Student: An arginine on a helix of the target, the actinomycete ribonuclease VapC, sits among acidic and aromatic side chains of a 93-residue minibinder.

The target sequence is: MTLAVVDASVLAAFYAVDDSRRARIAERLSIGDTLFAPAHLDVEIVSALRGMALGIPELDRIVPEALAHLARFPIRRMPLSPLLNRAWELRDNLTVYDAAYVALAERLNAVLVTCDAKLANASGPECTFEQIA

The starting binder is: NEFLEEIDEEVAELRKLIAEYEEGDEELEEEAKEEFEEELEEEEEELSEEEEEELYEEILFEKRKRSFPELYRDWAEGLDQIDEVVRRNRRRQ

The predicted pose of the binder on its target:
């Protein structure tokens, strides 16, 4: 069993309607790794689902249940304050939101699992990425 | 609207899935409490209140992690059904 950081793109895709990556995400999350994310993950998922649900009435109806599911999701939510200095160092290459995931993955020596190709290919991070495409 | 009514029916199935998992979670909490008490009795050093909470939460987290894979897969299957409703509706358009 290894340690993995999961970013918002993975969970947003998992909860989205009509996303071809859903099965691969479910399989990846089920392999028994201990999963981590910075504490802002949950708010990012709410924000992503809100954005996706604009104009998609079926998703708008799913979201309350998806949030109930997310609340029980076995991810260790980690405090942000230890991550701030490293996130600042990465500010020229990444959004601060993404930099927090990178900082956590570096701190834990964990793989960072993401659906975001731009993040997975960014300069600056010293962690290993696992991209789900 | 017939489409949205079909969506609401599938969402109700997701709600039932969550409720069923919550019932199973109560059993996991009891198991974690029992294991916690056994671990605490075996502990040679006295633990602070904070350390005791951390031990319990670690035990409970590991039990939830082990049982949650079914919820991932069942949720994904539930969303697959919603995708099918959407596809049927598009064919009617």

How do they fit together?

Tutor: That arginine is target R72. Binder helix 1 runs along the target from E58 to R72, while helix 2 reaches from target R76 across F73 and Y15 to R22 and D18. Every structure and outcome here is a computed prediction, untested by experiment. Each candidate is compared with the parent sequence, the best design so far.

Student: Binder D25 and E58 form salt bridges with target R72 and R76, respectively. What do D25Y and E58Q do?

Tutor: Computed binding goes down sharply, and no reliable pose emerges. Losing two acids that face arginines may be responsible, but their effects cannot be separated.

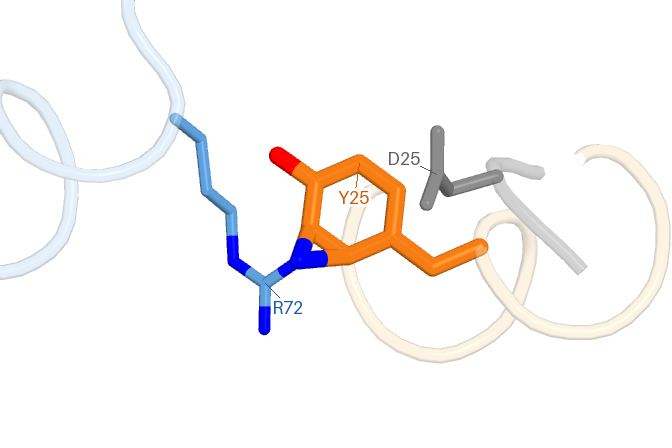
D25Y beside target R72, with the old side chain gray, the new one orange and target residues blue. The close-ups each come from a single predicted structure, whose polar contacts are dashed; a bond that most other predictions lack is treated as absent in the text.

Student: In helix 2, I82 rests on target I62, and R90 pairs with target D18. What about I82L with R90E?

Tutor: This candidate ranks far lower. L82 shifts to target L59, and E90 puts a negative charge near target D18. Turning attraction into repulsion probably contributes.

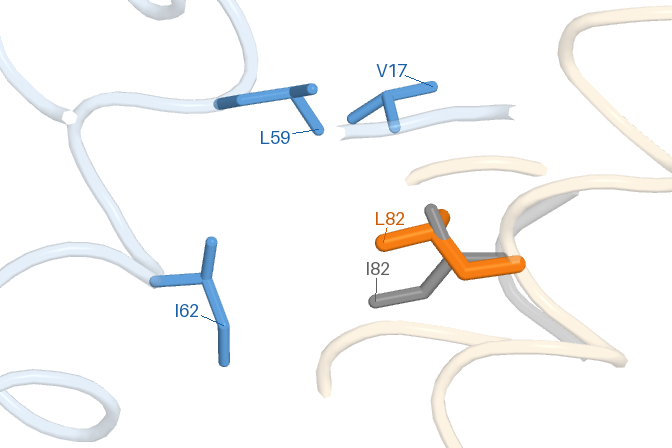
I82L with target V17, L59 and I62.

Student: Binder D83 pairs with target R22 and hydrogen-bonds to the backbone of target D18, despite their like charges. Suppose D83I comes with E58K, at the bridge to target R76?

Tutor: It ranks much lower, with no dependable placement. Lysine could repel target R76, and isoleucine's side chain cannot make aspartate's polar contacts.

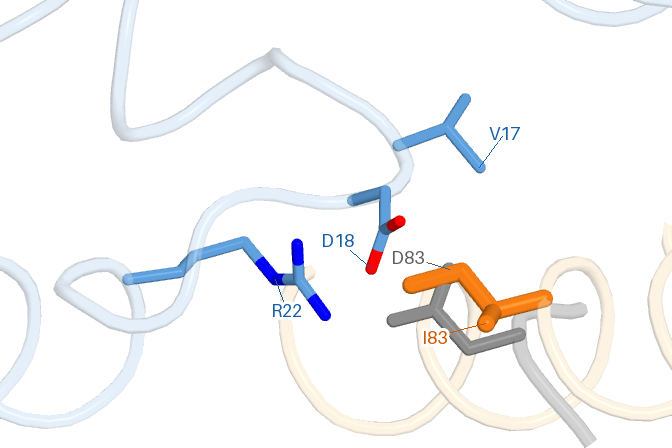
D83I with target V17, D18 and R22.

Student: And D83H with I18V, where the helix 1 isoleucine lies against target A68 and H69?

Tutor: Computed binding is about unchanged. V18 only grazes the target helix, while H83 rests against target V17 and D18 without the salt bridge. Either both mutations are tolerated or their effects offset.

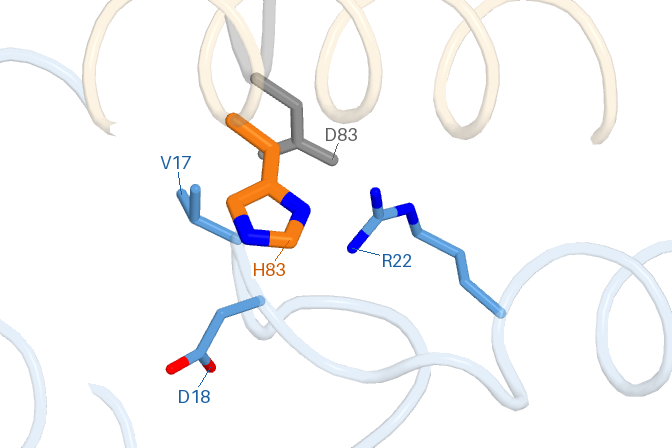
D83H with target V17, D18 and R22.

Student: Binder L4 touches target R61, and E22 forms a salt bridge with target R72. How do L4I, I18V and E22F fare together?

Tutor: Computed binding goes far down, leaving the pose uncertain. Since I18V also appears in a neutral candidate, suspicion falls more on the others, particularly the loss of the acid facing target R72.

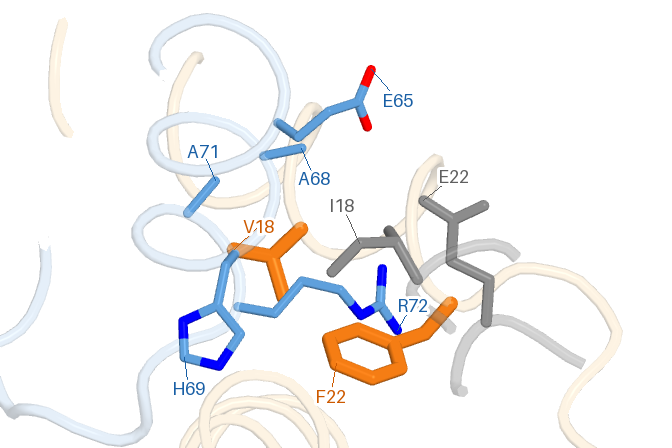
I18V and E22F, overlaid on the parent pose, near target A68, H69 and R72.

Student: Binder F61, in helix 2, covers target P74, I75 and R76. What happens with F61D plus I82Q, at the contact with target I62?

Tutor: The candidate ranks far lower and has no trustworthy pose. Both mutations make a hydrophobic side chain polar, plausibly weakening the packing at opposite ends of the interface.

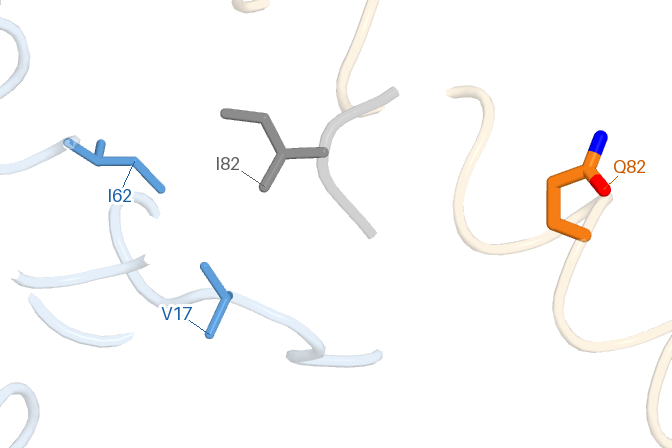
I82Q, overlaid on the parent pose, near target V17 and I62.

Student: Binder A76 and D83 both contact target R22. What of A76E with D83N?

Tutor: Computed binding drops steeply. An acid near arginine sounds attractive, but glutamate may not fit where alanine does, and asparagine gives up a salt bridge. Without a reliable pose, that remains conjecture.

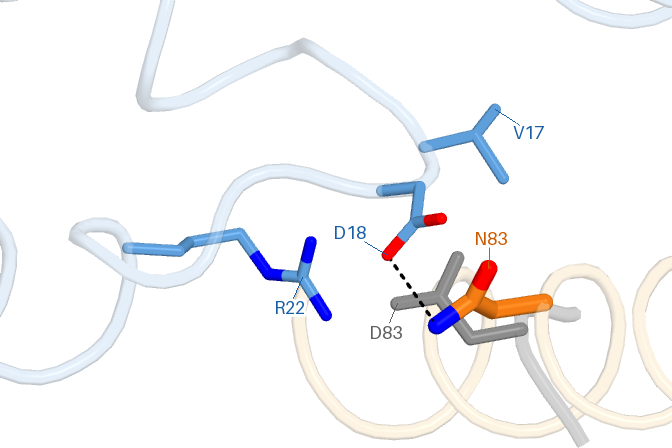
D83N with target V17, D18 and R22.

Student: Binder L14 brushes target I62 and E65. How about L14H with E58D and R90N, at the bridges to target R76 and D18?

Tutor: That ranks lower. D58 keeps its bridge and H14 remains marginal, but N90 has no lasting contact. Helix 1 also loses some packing against target R61 and E65, so several losses may add up.

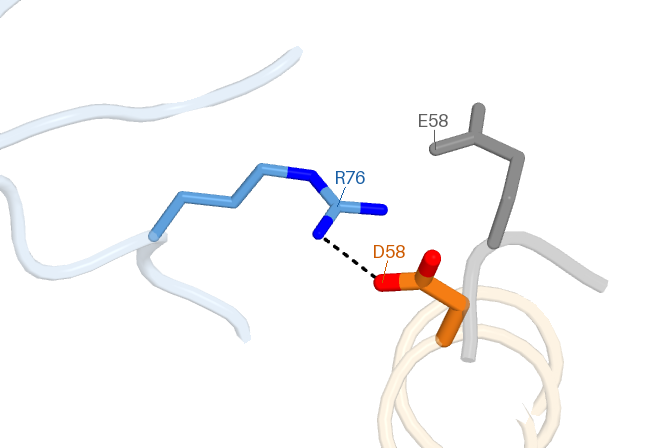
E58D beside target R76.

Student: Binder F3 touches target E58, K65 hydrogen-bonds to target T34 and the G32 backbone, and Y72 lies on target L29, S30 and F73. What follows from F3R, K65D and Y72N?

Tutor: A far lower rank, with the binder's position unresolved. Short aspartate may not replace lysine's hydrogen bonds, and asparagine seems ill suited to a largely hydrophobic patch, though neither is tested alone.

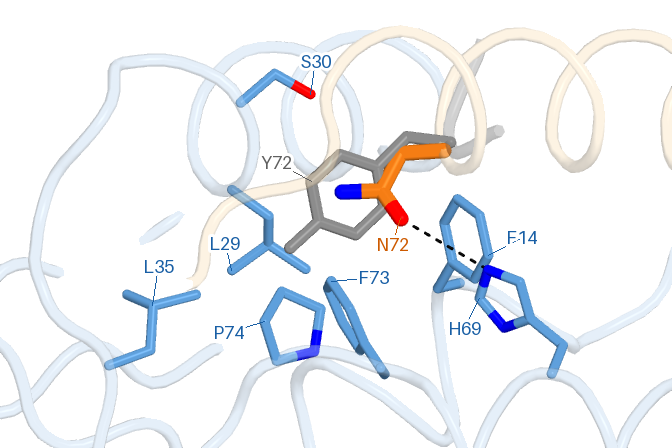
Y72N with target F14, L29, S30 and F73.

Student: Binder V86 only skims target E58. What if V86T accompanies F61E, at the ring covering target P74?

Tutor: Computed binding goes down a long way, and no pose is convincing. As with F61D, placing an acid on a surface that held a phenyl ring is the likelier cause.

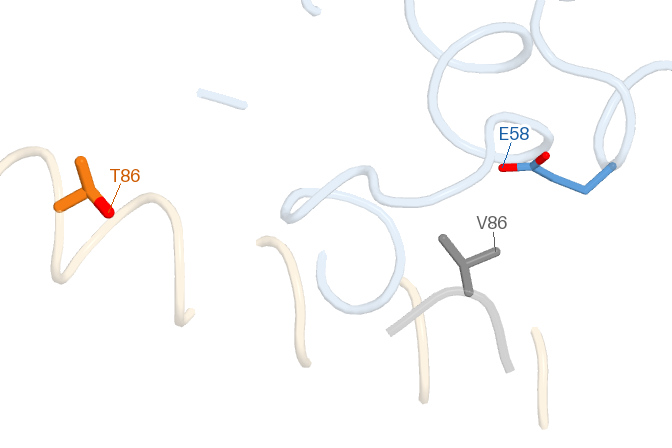
V86T, overlaid on the parent pose, near target E58.

Student: What about E22D and E58S, at the binder's bridges to target R72 and R76?

Tutor: This ranks higher and becomes the parent sequence. D22 keeps the bridge to target R72, S58 hardly reaches target R76, and binder Y72 trades target S30 for I25 and A26. The bridge to R76 is therefore dispensable here, which cautions against blaming earlier declines on its loss. The binder may be seated better, though neither mutation can claim the credit.

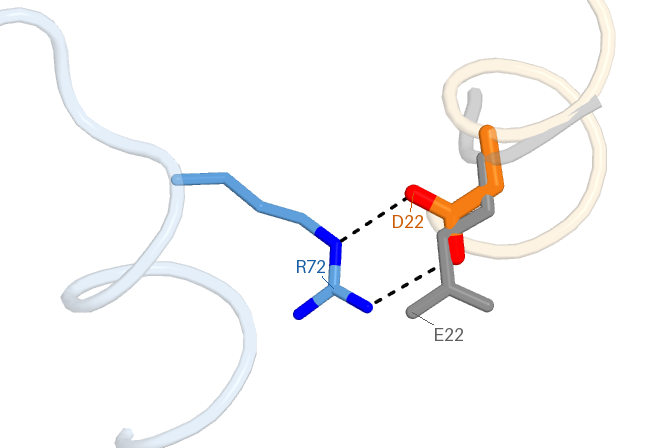
E22D beside target R72.

Student: Binder I7 now touches target R61, and Y72 contacts target F14, I25, A26, L29, H69 and F73. How do I7L and Y72V do?

Tutor: Computed binding goes up, and both mutations carry forward. L7 reaches target E58 and L59 as well as R61, while V72 retains target F14, A26 and F73. Unlike asparagine, valine keeps that patch nonpolar, which may matter more than size. The gain could come from either position.

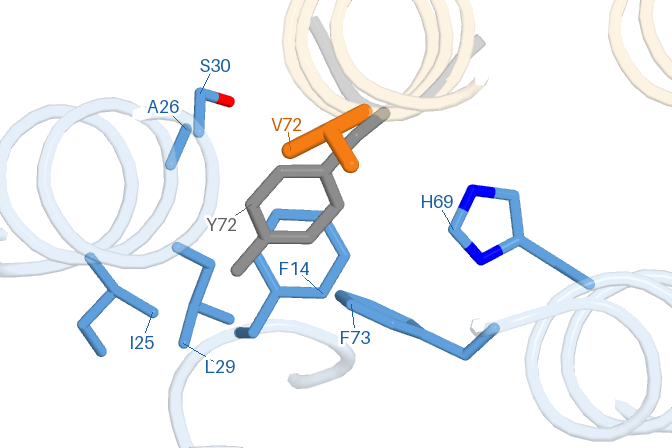
Y72V with target F14, A26, L29 and F73.

Student: Binder F61 now lies on target T34, P74 and R76, and D80 pairs with target R22. What do F61Q and D80Y give?

Tutor: A lower rank. Y80 leans on target R22 and hydrogen-bonds to the backbone of target A23, but Q61 makes no persistent contact, and binder F68 loses target H69 and R72. The new contacts apparently cannot repay the lost packing and salt bridge.

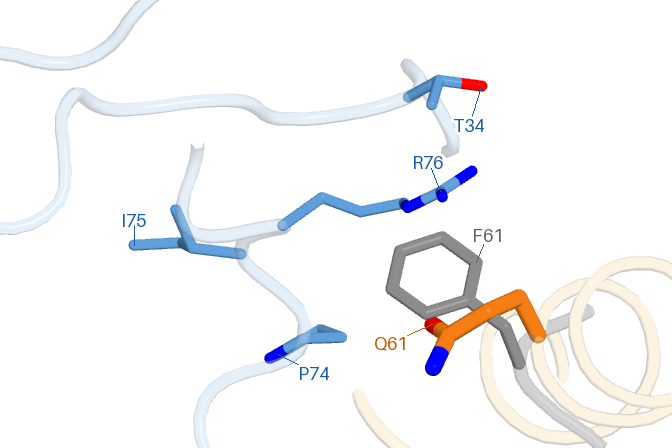
F61Q with target T34, P74, I75 and R76.

Student: In helix 2, E62 and R73 scarcely reach target T34 and S30, respectively, while W75 sits among target F14, Y15, E65, A66 and H69. What about E62N, R73Y and W75F?

Tutor: Computed binding goes up, and all three enter the parent sequence. Y73 lies along target A26, E27 and S30. F75 keeps tryptophan's partners except target F14, which binder A76 and L79 now touch, and N62 has no stable partner. Tyrosine's broad face and a closer fit around the smaller ring are both plausible reasons.

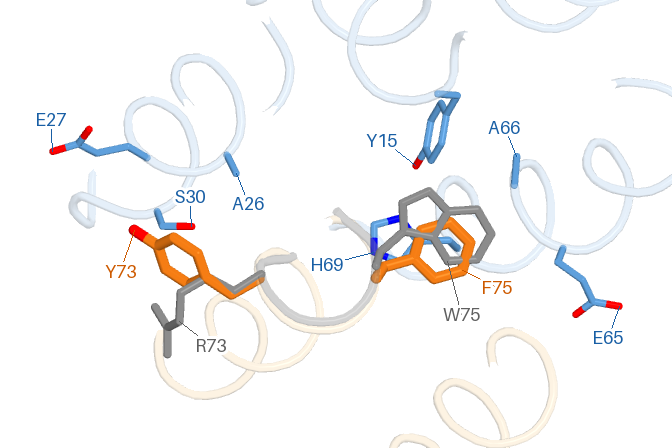
W75F and R73Y with target Y15, A26, E27, S30, E65, A66 and H69.

Student: Binder I18 now contacts target E65, A68, H69 and R72. Suppose I18Q joins F61H and Y73Q, at the rings on target P74 and A26?

Tutor: The candidate ranks far lower. Q18 forms hydrogen bonds with target E65, H69 and R72, and H61 with target R76, but H61 leaves target T34 and P74, and Q73 makes only glancing contact. Polar groups must shed water to pair up, so these bonds may not compensate for lost hydrophobic packing.

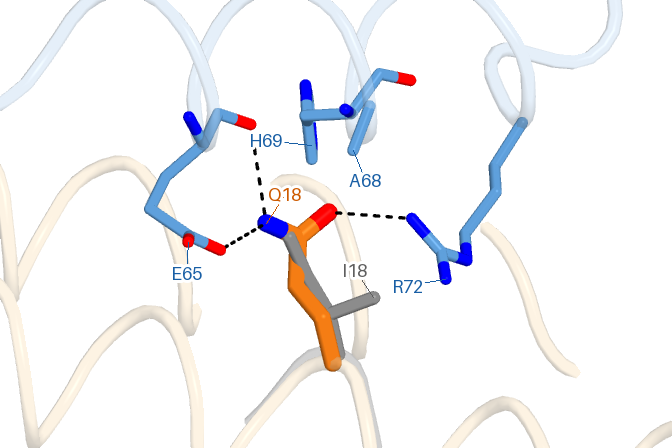
I18Q with target E65, A68, H69 and R72.

Student: And I18W at that same spot, with D83R at the bridge to target R22?

Tutor: Computed binding goes down. W18 keeps isoleucine's partners and adds a hydrogen bond to target E65. R83 touches target V17 but brings positive charge close to target R22, and binder I82 loses target I62. Repulsion is a reasonable suspect, since the mostly uncharged histidine appears tolerable at binder position 83.

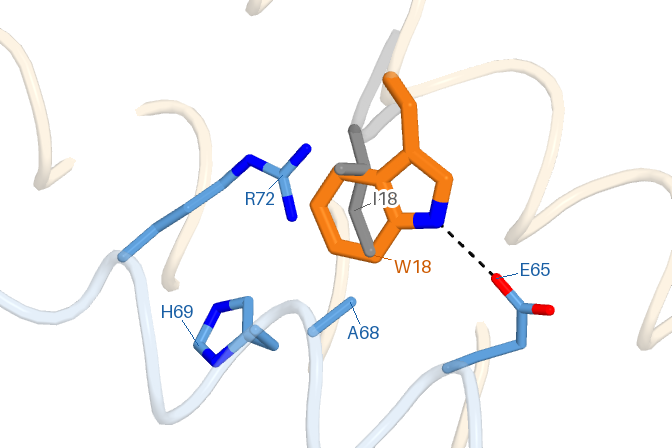
I18W with target E65, A68, H69 and R72.

Student: Binder L79 nestles against target F14, Y15 and R22. What happens with L79E and K65Y, at the lysine bonded to target G32 and T34?

Tutor: Computed binding falls heavily, and the binder cannot be placed with confidence. Glutamate would press a charge against aromatic rings, and tyrosine probably cannot reproduce lysine's hydrogen bonds.

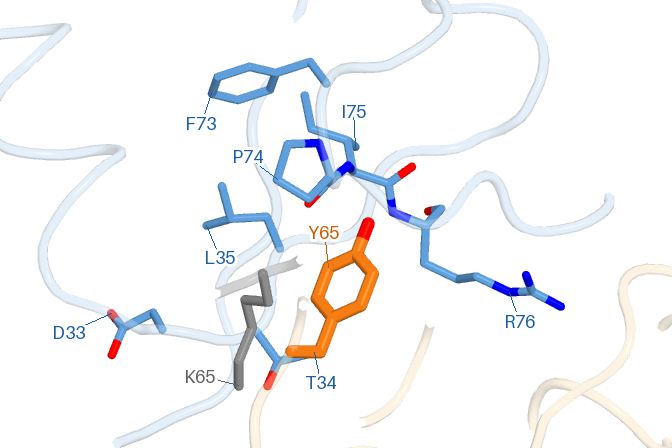
K65Y with target D33, T34, L35 and P74.

Student: Binder D8 pairs with target R61, and F75 sits between target Y15 and H69. How about D8N, F75L and L79E?

Tutor: It ranks much lower too, without a credible pose. L79E is common to both candidates, but losing a salt bridge and a central aromatic ring could also matter.

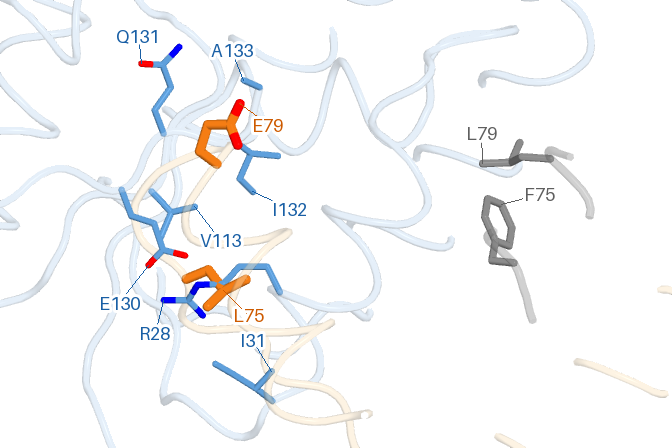
L79E and F75L, overlaid on the parent pose, with target R28, I31, V113 and I132.

Student: Binder L7 touches target E58 and R61, and P69 touches target S30. What do L7I and P69D do with L79I, beside target F14 and Y15?

Tutor: Computed binding goes down. D69 still meets target S30, but I7 loses target E58, I79 loses target F14, and binder K65 gives up its hydrogen bonds. Isoleucine branches closer to the backbone than leucine, so shape may matter at both sites, although P69D could contribute.

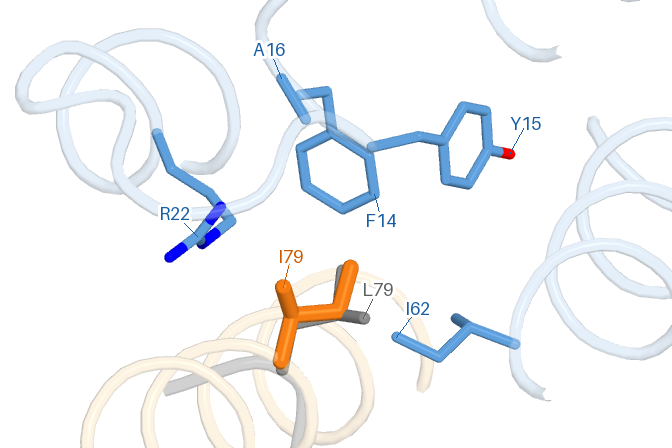
L79I with target F14, Y15 and R22.

Student: Which design ranks highest overall?

Tutor: The one carrying I7L, E22D, E58S, E62N, Y72V, R73Y and W75F. It ranks far above the start, and its interface is predicted with confidence.

Its sequence is: NEFLEELDEEVAELRKLIAEYDEGDEELEEEAKEEFEEELEEEEEELSEEEEEELYESILFNKRKRSFPELVYDFAEGLDQIDEVVRRNRRRQ

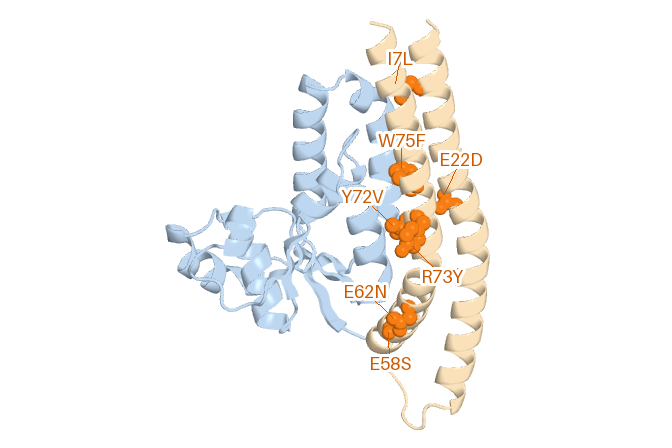
The whole final complex, with the target pale blue, the binder pale orange and side chains that differ from the start as orange spheres.

Student: So what does this target want from a binder?

Tutor: The predictions favor a hydrophobic face on helix 2: F61 and F68 around target P74, compact V72 against target F14 and F73, Y73 along target A26 to S30, and F75 and L79 beside target Y15. On helix 1, they favor L7 and V11 near target R61, and nonpolar I18 against target A68 and H69. Around this core, binder acids D8, D22, D80 and D83 meet target arginines R61, R72 and R22, while binder R15 pairs with target E65 and binder K65 bonds to target G32 and T34.

They disfavor polar or charged replacements at binder positions 61 and 79, and mutations that bring like charge next to target D18 or R22. Larger side chains and added hydrogen bonds do not reliably raise computed binding. Because the mutations come in groups, each single-position preference remains an inference.